A tyrosine on a strand of Rpo5, a subunit of the archaeal DNA-directed RNA polymerase, offered a nanobody both an aromatic ring to lean against and a partner for a hydrogen bond. Around it lay a site made of helical side chains, neighbouring strands and a short proline-containing loop.

The target sequence was: MKEIDVSKSELVPKHRVLSEKEKEELLKKYRVTLKQLPRILSSDPMVKLLNAKIGDIIEIERKSPLGGKVKYYRVVVKG

The starting nanobody was: EVQLVESGGGLVQAGESLRLSCAASGSISHYLMVGWYRQPPGKQREGVAAILSDGTIEYAESVKGRFAISKANAKNTVYLQMNSLRPEDTAVYYCKVDGIIGDYWGQGTQVTVSS

Predicted starting complex, target first:
């Protein structure tokens, strides 16, 4: 039986939880706080799949319109 | 928080050049991606050129070799040099910046290339 892993589908952008070190480096690099980041709800299916917790930063890799890869970031919030 | 204003559009004849500018109201030094899109009459908006945060530059195949994207961080400005223009390049051209906290679009500038 073949199992389709939604996290590996071409139609679903790749998601990853940043380590605490990576989180600190990101906030310092862009000079932002967690409250300033775009949000993703703790009830989101990808947050649940990743077992991510409130306050974690999720890295989302999407294709640009021209085919390159761009990484976006959201902070997990209650919801 | 970043407002983008495009300029430099207009009416030109085929084979001529235009340089588009996109002035940002804030810093673009720490972007995830900056780029140009266009919407031809009656068609969907399409990507034209982009600069990624790692410095990678991408072009649509239809403009490669004719268009050049650049940015001047000190002026918070993104440019699109458009050479050897063709009637099919006629479109509203939009600047877009993908920032860490959100993305921003300009209102667009019309480019019309007559045959």
């Amino acid at each position: 039986m073949k199992e389709i892993d939604v996290s590996k589908s071409e139609l679903v952008p790749k998601h990853r939880v940043l380590s605490e070190k990576e989180k600190e480096e990101l906030l310092k690099k862009y000079r932002v706080t967690l409250k300033q980041l775009p949000r993703i709800l703790s009830s989101d299916p990808m947050v649940k799949l990743l077992n991510a917790k409130i306050g974690d930063i999720i890295e989302i890799e999407r294709k640009s319109p021209l085919g390159g890869k761009v990484k976006y970031y959201r902070v997990v919030v209650k919801g | 928080e970043v407002q983008l204003v495009e300029s430099g559009g207009g009416l030109v004849q085929a084979g001529e050049s235009l340089r588009l500018s996109c002035a940002a109201s804030g810093s673009i030094s720490h972007y995830l991606m900056v780029g140009w899109y266009r919407q031809p009459p009656g068609k969907q908006r399409e990507g034209v050129a982009a600069i990624l945060s790692d410095g990678t530059i991408e072009y649509a195949e239809s403009v490669k070799g004719r268009f050049a994207i650049s940015k001047a961080n000190a002026k918070n400005t993104v440019y699109l040099q458009m050479n050897s223009l063709r009637p099919e390049d006629t479109a509203v051209y939009y600047c877009k910046v993908d920032g860490i906290i959100g993305d921003y679009w300009g209102q667009g500038t019309q480019v019309t290339v007559s045959s």

All structures and effects on binding described here were computed, and none was measured. Residues are numbered sequentially along each chain, without an antibody numbering scheme.

In the starting complex, that tyrosine, Tyr72, was hydrogen-bonded to Asp98 in the binder's CDR3. From the same loop, Ile100 lay against target Tyr30 and Tyr73, and Ile101 against Gln36. In CDR1, His30 met target Tyr30, Leu32 spanned Tyr30 and Tyr72, and Met33 covered Ser64 and Val70. Framework Tyr37 rested on target Pro65, while Glu58 of CDR2 engaged Ser64, Leu66 and Gly68. Each variant was made from the best design so far, called the baseline, and compared with it.

Lysine in place of Glu58 in CDR2 gave a predicted binder about as good as the baseline. The glutamate had made hydrogen bonds to target Ser64 and the backbone of Gly68. Lysine gave these up, kept the contact with Leu66 and added one with Gly67, which suggested that the bonds brought little net benefit. Glu58 was retained.

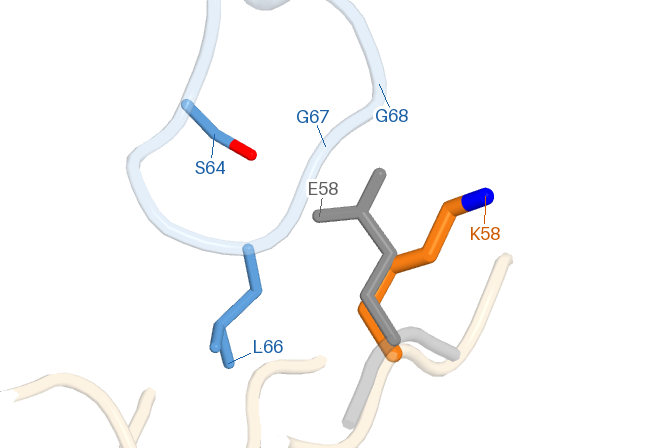
Lysine (orange, new) in place of binder Glu58 (gray, old), with target Ser64, Leu66, Gly67 and Gly68 in blue. Only one of the repeated predictions is pictured each time, with dashes for its possible hydrogen bonds; the discussion ignores those that don't recur across predictions.

With valine in place of Ile101 in CDR3, the design was neither a better nor a poorer predicted binder. The shorter side chain still reached target Gln36, and the neighbouring binder Ile100 gained a contact with target Leu37. Isoleucine's extra carbon seemed dispensable, but the baseline stayed as it was.

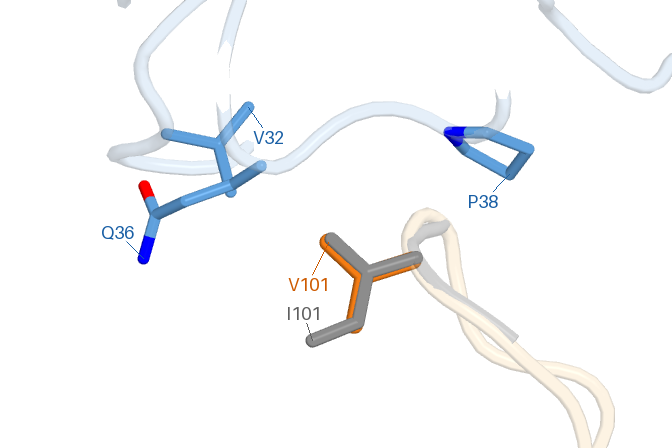
Valine in place of binder Ile101, beside target Val32, Gln36 and Pro38.

Valine in place of Leu32 in CDR1 made a poorer predicted binder. Leucine had bridged target Tyr30 and Tyr72, whereas valine lay against Val70 and Tyr72 and no longer reached Tyr30. A new hydrogen bond from binder His30 to the backbone of target Lys29 apparently did not make up for the lost bridge, and leucine stayed.

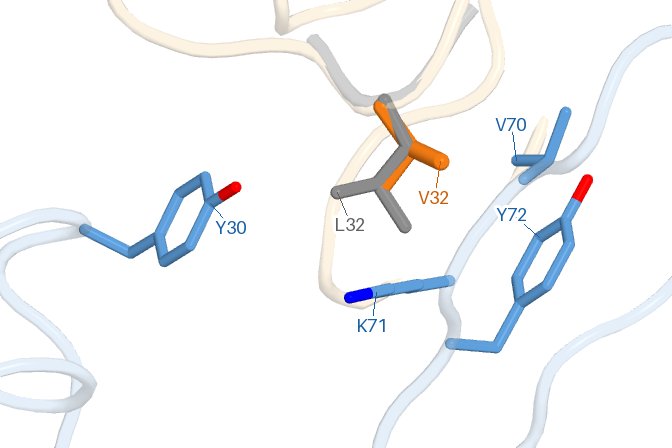
Valine in place of binder Leu32, with target Tyr30, Val70, Lys71 and Tyr72.

The variant with tyrosine in place of Leu52, in CDR2, was a poorer predicted binder. Leucine had only grazed target Gly68, Lys69 and Val70. Tyrosine pressed against Ser64, Gly68 and Val70 and formed hydrogen bonds to Ser64 and the Gly68 backbone. Meanwhile, target Ser64 lost its contact with binder Met33 and its hydrogen bond to binder Glu58. The large ring may have won its place by crowding its neighbours, and it was not kept.

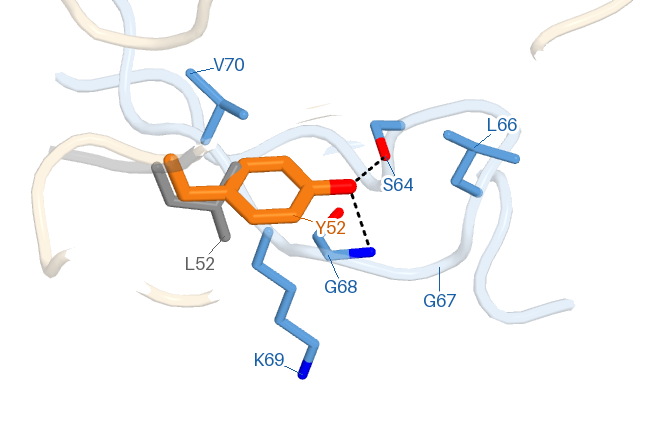
Tyrosine in place of binder Leu52, with target Ser64 and the stretch from Leu66 to Val70.

Serine in place of Asp98 in CDR3 yielded a poorer predicted binder. Aspartate had both lain against target Tyr72 and hydrogen-bonded to it, but serine scarcely reached that residue, and binder Met33 lost contact with target Ser64. A short, neutral side chain was probably an inadequate replacement for a carboxylate here, so Asp98 remained.

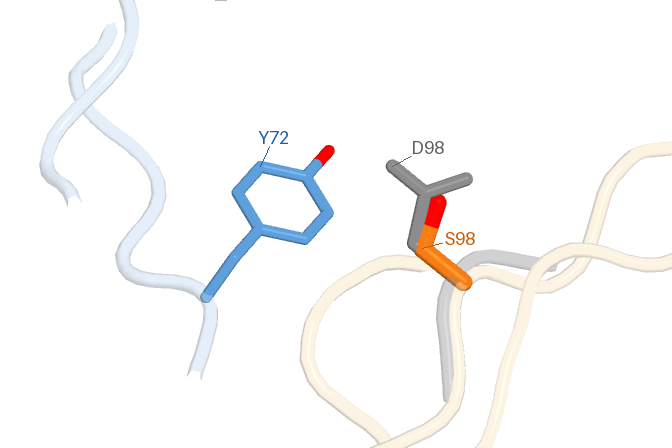
Serine in place of binder Asp98, near target Tyr72.

Threonine in place of Ile101 produced a better predicted binder and became the new baseline. The contact with target Gln36 persisted, and binder Ile100 gained one with target Leu37. Valine had brought the same contacts without any benefit, so these alone did not explain the result. Threonine resembles valine in shape but carries a hydroxyl, and a more polar group may have better suited a position beside a glutamine amide.

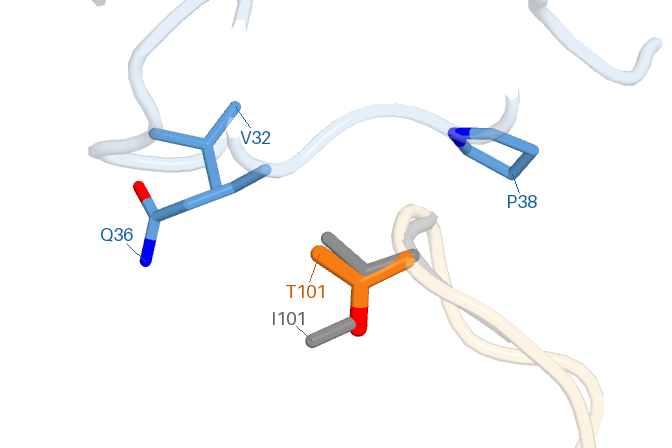
Threonine in place of binder Ile101, beside target Val32, Gln36 and Pro38.

On this baseline, isoleucine in place of Met33 in CDR1 gave a poorer predicted binder. Methionine by now touched target Pro65 as well as Ser64 and Val70, and isoleucine failed to reach the proline. Binder Leu32 also parted from target Tyr30, and binder Ile100 from target Leu37. Branching close to the backbone may have disturbed a fit that the long, flexible methionine allowed. Met33 was kept.

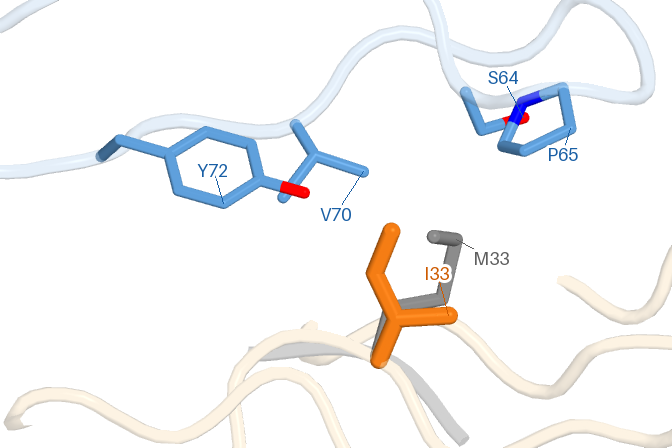
Isoleucine in place of binder Met33, with target Ser64, Pro65, Val70 and Tyr72.

Asparagine in place of Asp103 in CDR3 left the design a comparable predicted binder. The aspartate had no lasting contact with the target, and asparagine only brushed target Tyr72. Charge at this peripheral position seemed to matter little, and the substitution was not carried forward.

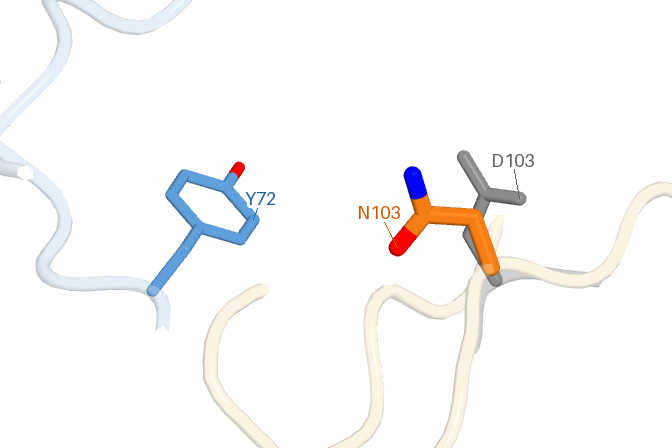
Asparagine in place of binder Asp103, near target Tyr72.

With alanine in place of Ser29 in CDR1, the variant was much the same as a predicted binder. Neither side chain engaged the target consistently, so removing the hydroxyl presumably cost the interface nothing. The baseline kept its serine.

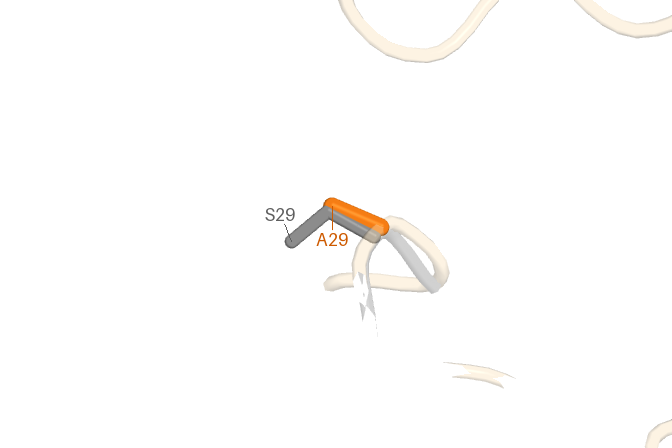
Alanine in place of binder Ser29, with no target residue near enough to be shown.

Valine in place of Leu32, now tried alongside Thr101, made a far poorer predicted binder and was set aside. Where leucine had nestled against target Tyr30 and Tyr72, valine made only glancing contact with Tyr30 and Lys71. Binder Ile100 also lost target Leu37. On both baselines valine failed to span the tyrosines, which suggested that this position needed reach as well as hydrophobicity.

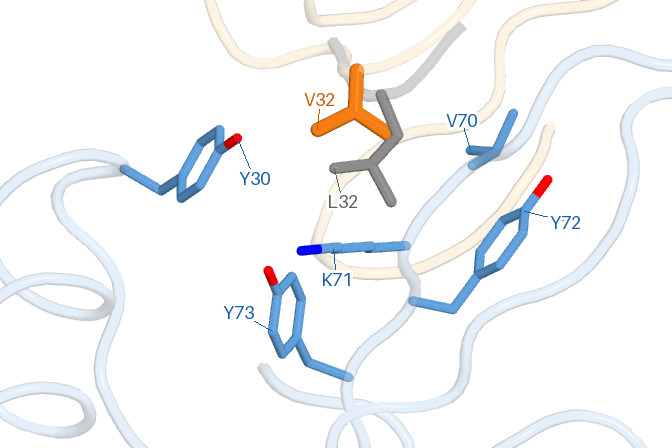
Valine in place of binder Leu32, with target Tyr30 and the stretch from Val70 to Tyr73.

The variant carrying asparagine in place of Asp98 was a poorer predicted binder. Asparagine still lay against target Tyr72 and hydrogen-bonded to it, so the contacts did not account for the decline. Like serine, however, it removed the negative charge. A carboxylate generally accepts a stronger hydrogen bond than an amide does, and it might also have complemented this lysine-rich target. Aspartate again stayed.

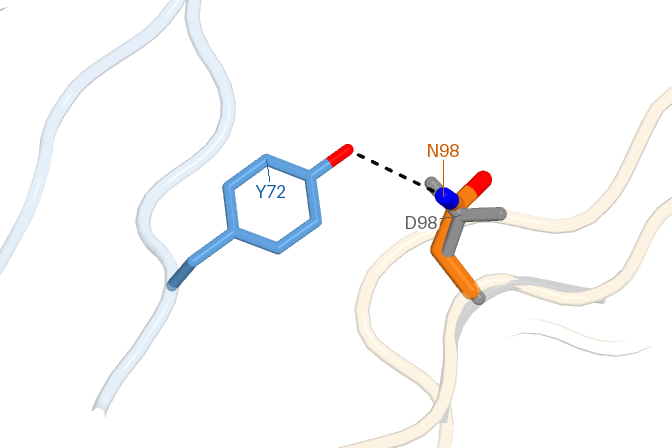
Asparagine in place of binder Asp98, near target Tyr72.

Proline in place of Ile100 in CDR3 resulted in a far poorer predicted binder. Isoleucine had sat among target Tyr30, Leu37 and Tyr73, and proline held on to Tyr30 alone, although binder His30 gained a hydrogen bond to the backbone of target Lys29. The likely cost was lost hydrophobic packing, perhaps compounded by the constraint that proline puts on a loop's backbone. The substitution was dropped.

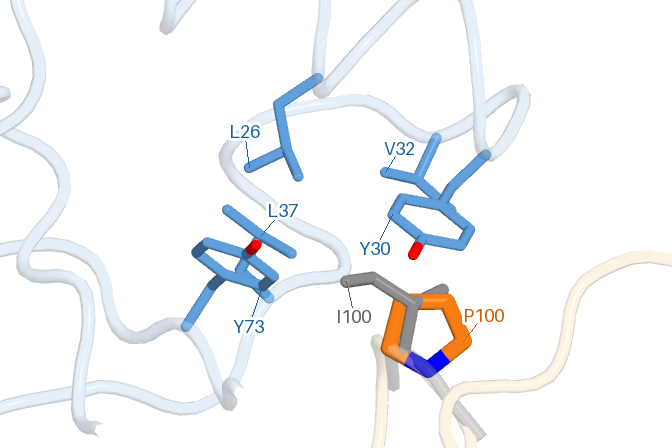
Proline in place of binder Ile100, with target Leu26, Tyr30, Val32, Leu37 and Tyr73.

Tyrosine in place of Leu52, repeated on the Thr101 baseline, again gave a poorer predicted binder. As before, the ring settled against target Ser64, Gly68 and Val70, with hydrogen bonds to Ser64 and the Gly68 backbone, while binder Met33 and Glu58 lost their links to Ser64. The recurrence supported the inference that added contacts can fail to repay the disturbance they cause. Leu52 was retained.

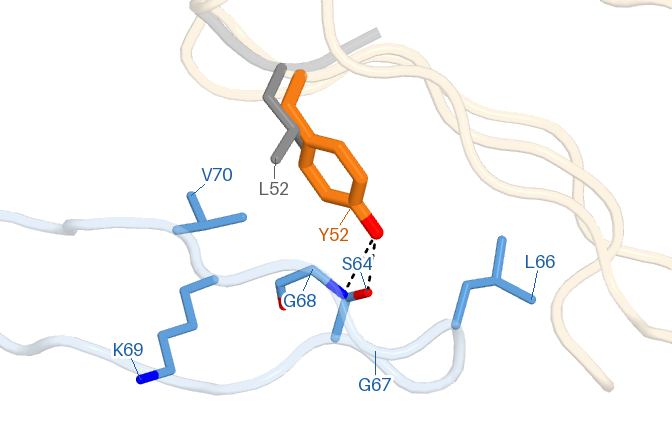
Tyrosine in place of binder Leu52, near target residues including Ser64, Gly68 and Val70.

When lysine in place of Glu58 was revisited on this baseline, it gave a roughly equivalent predicted binder. The hydrogen bonds to target Ser64 and Gly68 again disappeared, leaving the side chain against Leu66 and Gly67. Reversing the charge appeared to be tolerated but unrewarded, and the baseline did not change.

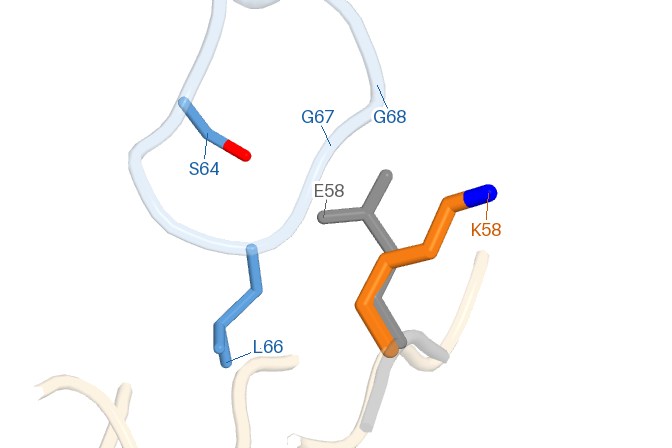
Lysine in place of binder Glu58, with target Ser64, Leu66, Gly67 and Gly68.

Arginine in place of Glu58 likewise made a predicted binder on a par with the baseline and was not adopted. It lacked the glutamate's hydrogen bonds and lay along target Leu66 and Gly67, as lysine had. Glutamate, lysine and arginine all touched Leu66, so their shared aliphatic stem may have mattered more than the charged tip.

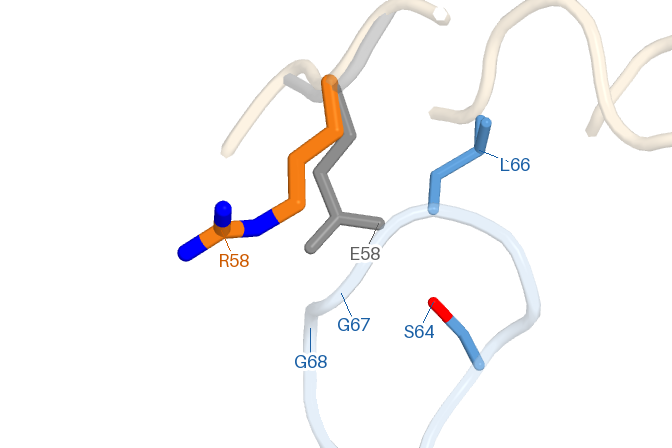
Arginine in place of binder Glu58, with target Ser64, Leu66, Gly67 and Gly68.

With leucine in place of Gly99 in CDR3, the design was a better predicted binder and became the baseline. Neither glycine nor leucine held a persistent contact with the target, but the adjacent binder Ile100 now reached target Leu26 and Val32 as well. The benefit therefore seemed indirect. Replacing a flexible glycine may have favored a loop shape that seated the isoleucine more deeply.

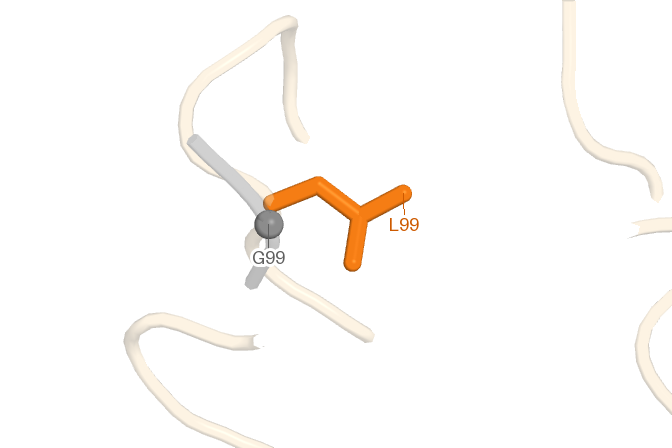
Leucine in place of binder Gly99, with no target residue near enough to be shown.

The best design overall combined leucine in place of Gly99 with threonine in place of Ile101. It was a far better predicted binder than the starting nanobody, and its interface was modelled with confidence.

Its sequence was: EVQLVESGGGLVQAGESLRLSCAASGSISHYLMVGWYRQPPGKQREGVAAILSDGTIEYAESVKGRFAISKANAKNTVYLQMNSLRPEDTAVYYCKVDLITGDYWGQGTQVTVSS

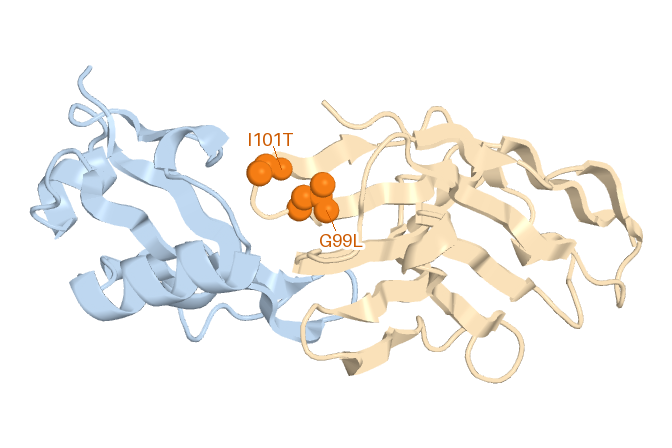
The whole final complex, with the target in pale blue, the binder in pale orange and the substituted Leu99 and Thr101 side chains as orange spheres.

Against this face of Rpo5, the predictions favored a substantial hydrophobic side chain at binder position 100, where isoleucine met target Leu26, Tyr30, Val32, Leu37 and Tyr73. It was best flanked by leucine at 99, probably for loop shape, and by the small, polar threonine at 101, beside target Gln36. The predictions also favored the reach of binder Leu32 across target Tyr30 and Tyr72, the flexible chain of Met33 over Ser64, Pro65 and Val70, and the carboxylate of Asp98 at Tyr72. Binder His30 and Tyr37 remained in the interface but were never varied. Position 58 accepted long side chains of either charge, and positions 29 and 103 tolerated the conservative changes tried. The changes to avoid, by these predictions, were proline at 100, shorter beta-branched residues at 32 or 33, neutral replacements at 98, and a bulky aromatic ring at 52.